# Mutating a minibinder against the IS66 transposase

The starting design is a three-helix minibinder of 63 residues that lies against a largely hydrophobic, helical surface of transposase IS66 from *Salmonella enterica*.

Target sequence: MREETVIGPDSCACPDCGQPLRHIRDEISERLDYIPAQFVVKRYVRPQYGCEGCQRVVSGRLPAQIIPKGIPEPGLVAQVLVSKFCDRQPLYHQQQVFARAGVELPVSTLAGWVGTACVWLMPLAELLRTELLSRPVLHADETPL

Starting design: SREEAVRANMEFFQLKKNGASRRELRRSARRVRRAFDAIGASREEGVAIMVEGLMRFLHEQAQ

Computed backbone of the complex, before any changes:
Amino acid sequence: MREETVIGPDSCACPDCGQPLRHIRDEISERLDYIPAQFVVKRYVRPQYGCEGCQRVVSGRLPAQIIPKGIPEPGLVAQVLVSKFCDRQPLYHQQQVFARAGVELPVSTLAGWVGTACVWLMPLAELLRTELLSRPVLHADETPL
Amino acid sequence: SREEAVRANMEFFQLKKNGASRRELRRSARRVRRAFDAIGASREEGVAIMVEGLMRFLHEQAQ
Repeated sequence: MREETVIGPDSCACPDCGQPLRHIRDEISERLDYIPAQFVVKRYVRPQYGCEGCQRVVSGRLPAQIIPKGIPEPGLVAQVLVSKFCDRQPLYHQQQVFARAGVELPVSTLAGWVGTACVWLMPLAELLRTELLSRPVLHADETPL
Repeated sequence: SREEAVRANMEFFQLKKNGASRRELRRSARRVRRAFDAIGASREEGVAIMVEGLMRFLHEQAQ
């Protein structure tokens, strides 16, 4: 499933010369997100317009909330972490599950997300005494007293 | 609320970035735990809130 948002420029007039803008091409940015039980690709379309007079290209401004290119939405990162550390699903397995859903995410990409997240999350997780990131759900003989 | 839990997580990451003492980090972690307890967060929801807080924090650092 693909959700699309079109982000046009604030004005249909060239900011430099004031002449009418014309559509020339679309600039497409896509980010992967996860909603439990299904994948959603959040696709942002920024039409680019050209000034007939001065050849300036104008496009819509991306919303301030959009994270820089190459960063997934938080829900997907959280799901990868839960699957790896709580459900004992190796990243290569998760990659295969994603591929069946039509989403190609190399294991190296998943590992990068996990690594970055763990640098920040592990200190907090250890202090919370959760089994969130570093401890599998184990046999009863390893459980708390 | 969920928003309070996200912001409590962001506070922890800010303290860690600033080099706060282990004692201060423990105090912050307790505030995070209380926020999770207040909303009854599941393990999965807790991870999602932690990640959202982290990504918001990192976004603000890039400003």

The binder's first helix sets Phe12, Phe13, Lys16 and Lys17 against the target stretch from Trp120 to Leu127. Its second touches target Leu127 and Leu128, and its third runs from target Cys86 past Ala78 and Pro74 to Trp120. Every residue named here with a number above 63 is the target's, and the rest are the binder's.

All structures and binding effects here are computed, and none is measured. Each step mutates the parent, meaning the best design so far.

## Step 1: lysine 17 to leucine, alanine 29 to leucine

By the model's reckoning, this variant is a far weaker binder than the parent. Lys17 originally rests on target Trp120, and Ala29 on Leu127. A leucine may be too bulky for the alanine's space, but the variant cannot be placed reliably, so the cause stays open.

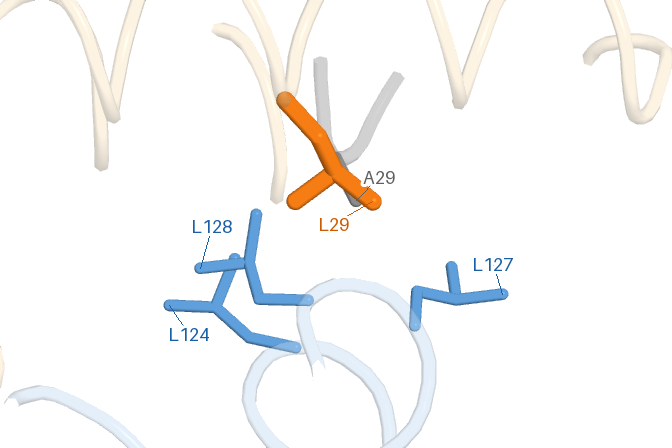
Alanine 29 to leucine, with the old side chain gray, the new one orange, and target Leu124, Leu127 and Leu128 blue. These views use one predicted model apiece and draw its polar contacts as dashes; only those that persist from model to model count as bonds in the text.

## Step 2: lysine 17 to arginine, arginine 43 to leucine

Predicted affinity increases, and this variant becomes the parent. Arg17 lies on target Trp120 as lysine did, while Leu43 keeps Cys86 but releases Leu132. Elsewhere, Arg30 gains a salt bridge to target Glu131, and His59 meets Pro68. Arginine's flat, charged tip may suit the tryptophan ring, and leucine the nonpolar cysteine, but neither mutation can be credited alone.

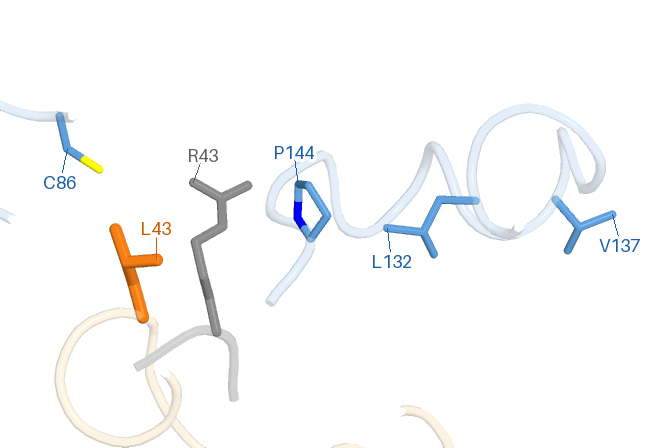
Arginine 43 to leucine, with target Cys86 and Leu132.

## Step 3: phenylalanine 13 to arginine, methionine 50 to tyrosine

Against the parent, this pair is predicted to leave a much poorer binder. Both original side chains cover target Leu121 and Leu124, and Phe13 also meets Trp120. No dependable arrangement emerges for the variant, plausibly because a charge and a hydroxyl are costly to bury among leucines.

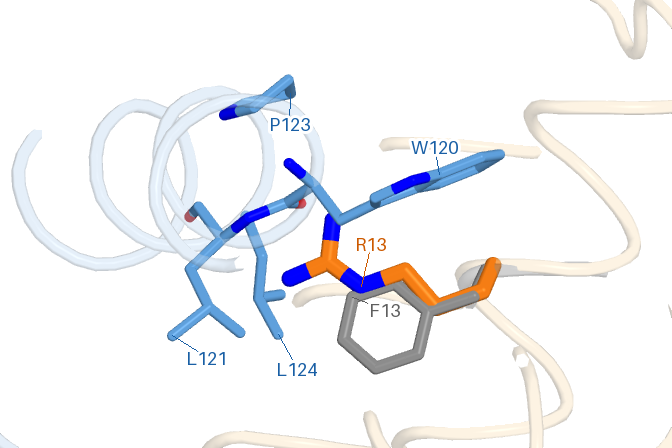
Phenylalanine 13 to arginine, overlaid on the parent's pose beside target Trp120, Leu121 and Leu124.

## Step 4: valine 51 to leucine, glutamate 52 to isoleucine

In this variant, the modelled association is far weaker than in the parent. Leu51 keeps valine's target partners Pro74, Val77 and Ala78 and adds Ile66 and Leu121, while position 52 stays on Pro74. However, the binder shifts, taking Phe13 off Leu124 and Arg17 off Trp120. The longer leucine may act as a wedge under the third helix.

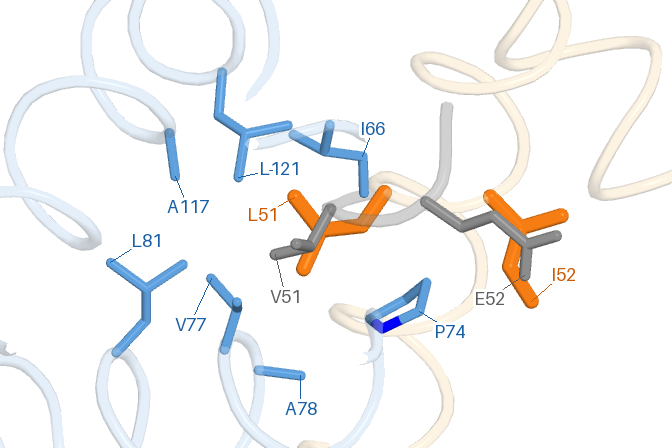
Valine 51 to leucine and glutamate 52 to isoleucine, with target Pro74, Val77 and Ala78.

## Step 5: arginine 30 to histidine, leucine 58 to tryptophan

If these mutations are made, the binder is expected to bind much worse. The shorter, mostly neutral His30 loses arginine's salt bridge to target Glu131. Trp58 keeps Trp120 and adds Thr116, while neighbouring His59 trades Pro68 for a hydrogen bond to the Ala64 backbone. Either the lost charge pair or the added bulk could be responsible.

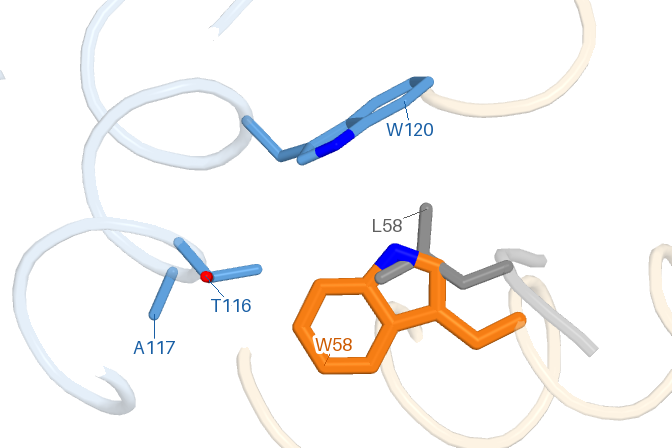
Leucine 58 to tryptophan, with target Thr116, Ala117 and Trp120.

## Step 6: phenylalanine 13 to leucine, valine 47 to isoleucine, valine 51 to tryptophan

The thing to know about this trio is that it weakens the predicted interaction. Leu13 only grazes target Trp120, giving up Leu121 and Leu124. Ile47 exchanges Leu81 and Val82 for Leu133, and Trp51 leaves Ala78 and reaches Trp113, Thr116 and Ala117. The binder shifts again, suggesting that extra bulk at 51 displaces it.

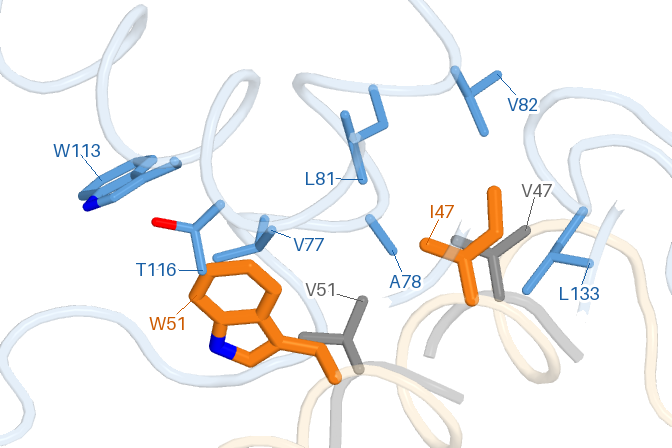
Valine 51 to tryptophan and valine 47 to isoleucine, with target Val77, Ala78, Trp113 and Leu133.

## Step 7: phenylalanine 12 to proline, leucine 54 to methionine

The model judges this variant a far weaker binder. In the parent, Phe12 covers target Pro123, Leu124 and Leu127, and Leu54 sits among Ala117, Trp120 and Leu121. The variant has no trustworthy placement to inspect. Proline lacks the backbone hydrogen that helices use and may disrupt the first helix, though methionine could contribute too.

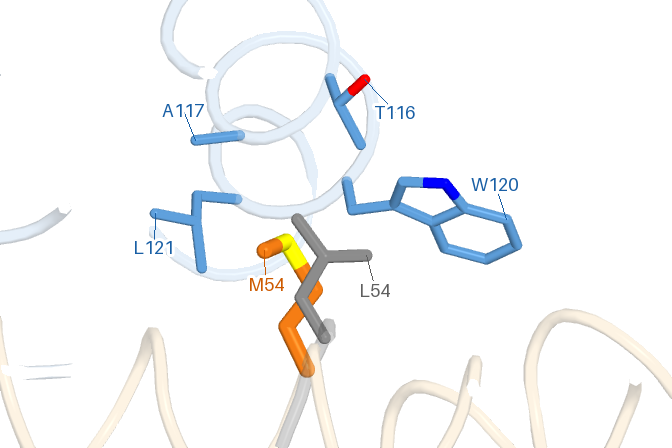
Leucine 54 to methionine, with target Ala117, Trp120 and Leu121.

## Step 8: leucine 43 to histidine, glutamate 44 to phenylalanine, alanine 48 to arginine

Computed affinity rises, and all three mutations pass into the new parent. Glu44 and Ala48 hardly reached the target, whereas Phe44 lies on Ala78 and Gln79, and Arg48 on Pro74 and Gly75. His43 makes only glancing contacts where leucine rested on Cys86. The third helix plausibly gains by covering more surface, although the three contributions cannot be separated.

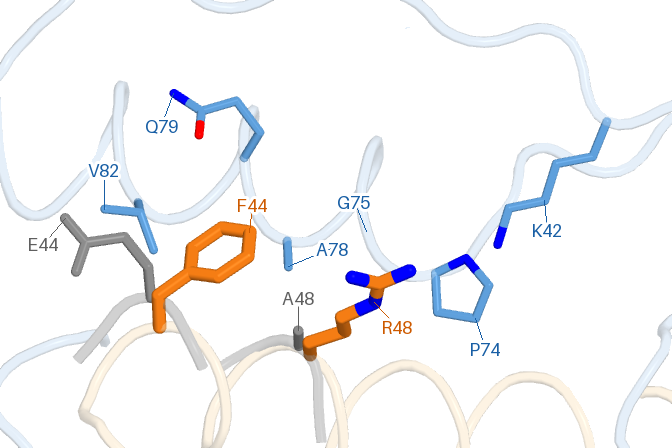
Glutamate 44 to phenylalanine and alanine 48 to arginine, with target Pro74, Gly75, Ala78 and Gln79.

## Step 9: phenylalanine 12 to leucine, leucine 25 to lysine, arginine 33 to phenylalanine

Compared with the new parent, these mutations are predicted to give a far poorer binder. Leu12 keeps target Leu124 but loses Pro123 and Leu127. Phe33 cannot make arginine's hydrogen bond to the Leu128 backbone and merely brushes Leu132. Lys25 settles onto Leu127 and Arg26 pairs with Glu131, apparently without making up the loss.

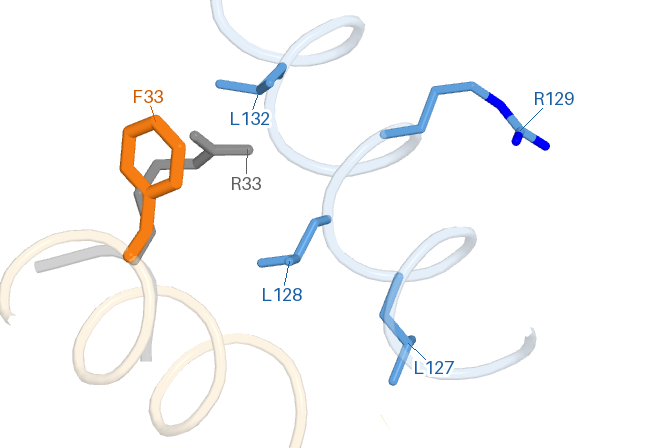
Arginine 33 to phenylalanine, with target Leu128 and Leu132.

## Step 10: methionine 55 to glutamate, arginine 56 to serine, phenylalanine 57 to tryptophan

Here the predicted hold on the target is weaker than the parent's. Glu55 gains a hydrogen bond to the target's Ile66 backbone but abandons methionine's partners Ile67 and Ile71. Ser56 loses Gln65 and Ile67, and although Trp57 stays on Trp120, Leu58 comes off it. Uncovering the target's hydrophobic loop may cost more than the hydrogen bond returns.

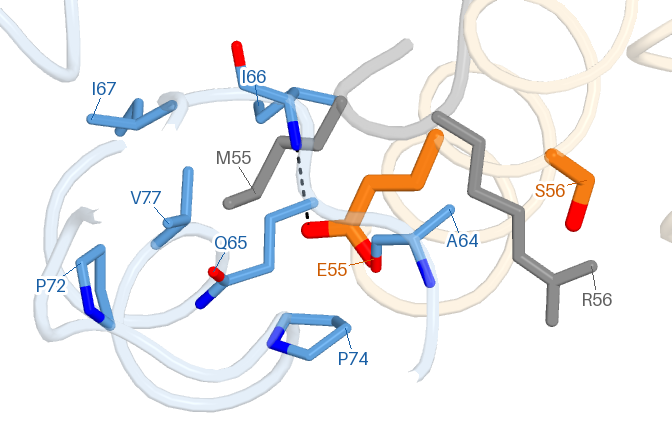
Methionine 55 to glutamate and arginine 56 to serine, with target Gln65, Ile66, Ile67 and Pro74.

## Step 11: glutamine 14 to arginine, arginine 17 to lysine, arginine 48 to valine

With these mutations, the binder is expected to bind about equally well, so the parent stays. Neither residue at 14 engages the target steadily, and Lys17 keeps Trp120. Val48 covers Pro74 and Gly75 as arginine did, adding Ala78. This suggests that neither 17 nor 48 specifically needs arginine.

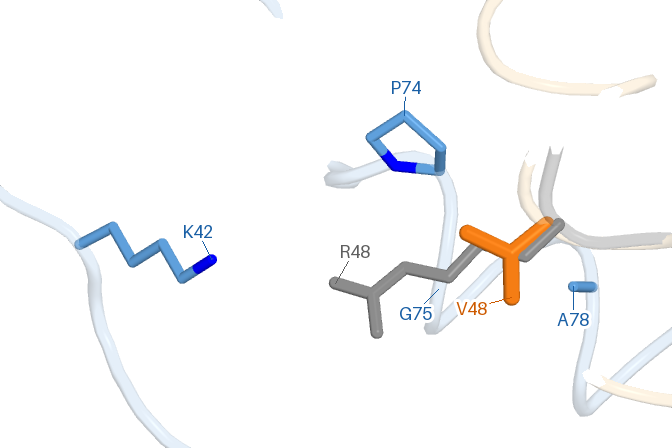
Arginine 48 to valine, with target Pro74, Gly75 and Ala78.

## Step 12: phenylalanine 12 to tyrosine, lysine 16 to tryptophan

This pair leaves the computed interaction about where it was and is not carried forward. Tyr12 retains target Leu124 and Leu127 and hydrogen-bonds to the Leu124 backbone, but loses Pro123. Trp16 keeps lysine's contact with Pro123 and adds Trp120. The same patch stays covered, which may explain the even result.

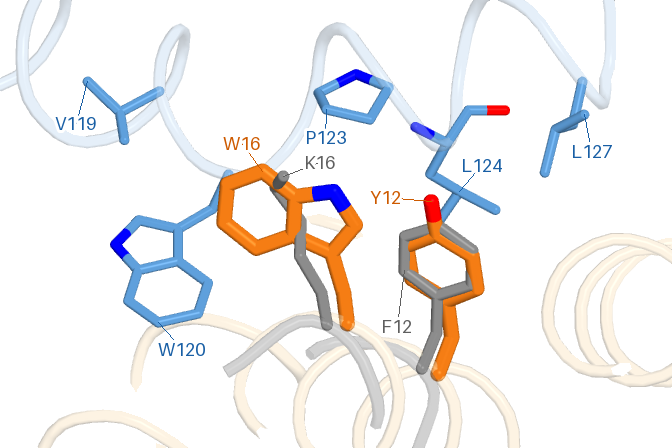
Phenylalanine 12 to tyrosine and lysine 16 to tryptophan, with target Trp120, Pro123, Leu124 and Leu127.

## Step 13: phenylalanine 13 to valine, glutamate 52 to phenylalanine

As modelled, this variant is a much weaker binder than the parent. Val13 touches target Trp120 but no longer reaches Leu121 or Leu124, and Phe52 simply keeps glutamate's contact with Pro74. A gap left by the missing ring at 13 is a likely cause, consistent with leucine there in step 6.

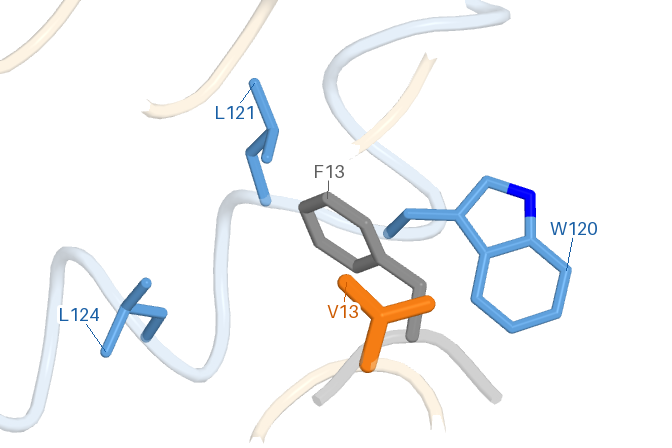
Phenylalanine 13 to valine, with target Trp120, Leu121 and Leu124.

## Step 14: phenylalanine 44 to threonine, methionine 50 to phenylalanine, arginine 56 to glutamine

Predicted affinity falls sharply. Thr44 gives up target Ala78 and Gln79, and Gln56 loses Ile67 and only skims Gln65. Phe50 keeps Leu121 and Leu124 and adds Trp120, but Phe13 loses both leucines. A rigid ring at 50 may crowd Phe13 where flexible methionine leaves it room.

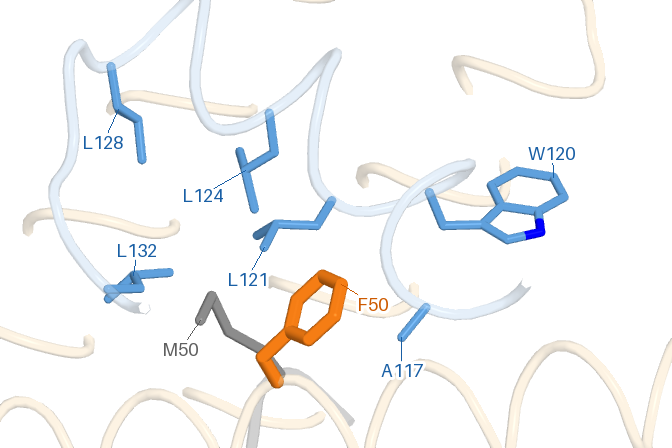
Methionine 50 to phenylalanine, with target Trp120, Leu121 and Leu124.

## Step 15: phenylalanine 12 to tryptophan, phenylalanine 57 to isoleucine

These mutations are predicted to leave the binder far poorer than the parent. Trp12 lies on target Met122 and Pro123, away from Leu124 and Leu127, and Ile57 loses phenylalanine's contact with Trp120. Tryptophan may be too large for its site, and isoleucine too short for the other.

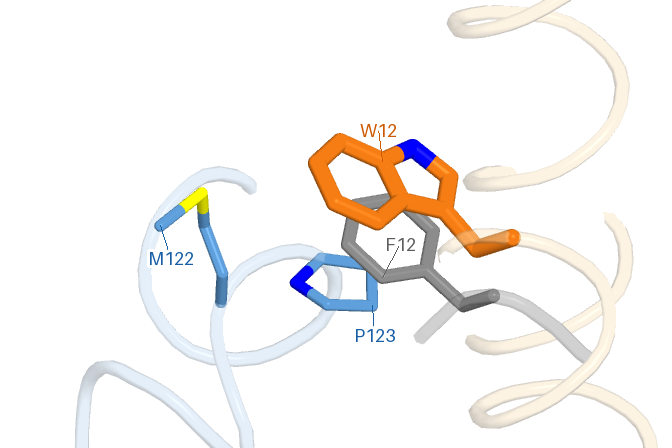
Phenylalanine 12 to tryptophan, with the parent overlaid on the new pose beside target Met122 and Pro123.

## Step 16: glutamate 3 to glutamine, arginine 56 to lysine

In this variant, modelled binding is about as strong as in the parent, which is retained. Gln3 loses only a faint contact with target Gln65. Lys56 also releases Gln65 but keeps Ile67, so another long, positive side chain seems adequate there.

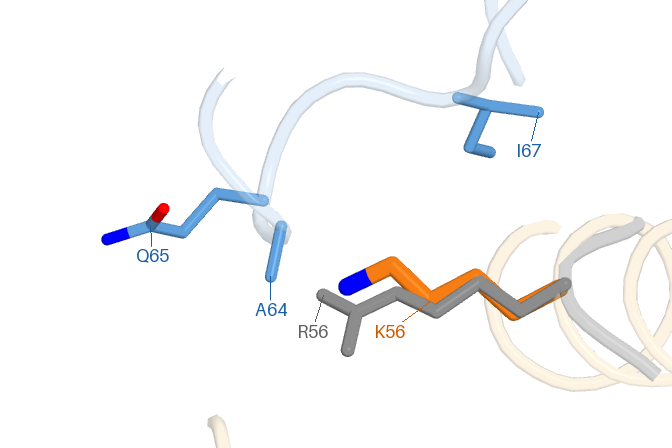
Arginine 56 to lysine, with target Ala64, Gln65 and Ile67.

## The final design and what the target wants

The best design comes from step 8 and is predicted, with a confidently modelled interface, to bind far better than the start. Its net mutations are lysine 17 to arginine, arginine 43 to histidine, glutamate 44 to phenylalanine and alanine 48 to arginine.

Final design: SREEAVRANMEFFQLKRNGASRRELRRSARRVRRAFDAIGASHFEGVRIMVEGLMRFLHEQAQ

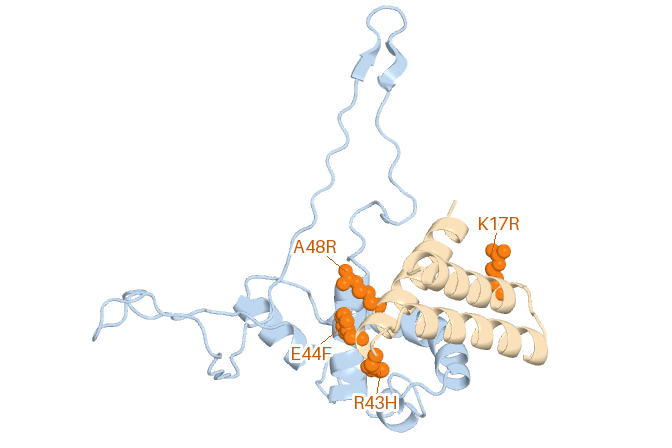
The final complex, with the target pale blue, the binder pale orange and the side chains that differ from the start as orange spheres.

The predictions favor a closely fitted hydrophobic core over target Trp120, Leu121, Leu124 and Leu127. On the binder, that means phenylalanine at 13, phenylalanine or tyrosine at 12, flexible methionine at 50, and Leu54, Phe57 and Leu58 around the tryptophan, with arginine or lysine at 17. Along target Pro74 to Val82, they favor compact valines at 47 and 51, phenylalanine at 44, and arginine or valine at 48. At the edges, they favor Met55 and a long, positive residue at 56 against target Ile67, with the arginines at 30 and 33 retained.

Because mutations always come in groups, these preferences are inferences. They argue against shrinking or charging position 13, placing proline, leucine or tryptophan at 12, enlarging 50 or 51, and trading hydrophobic coverage for a polar contact.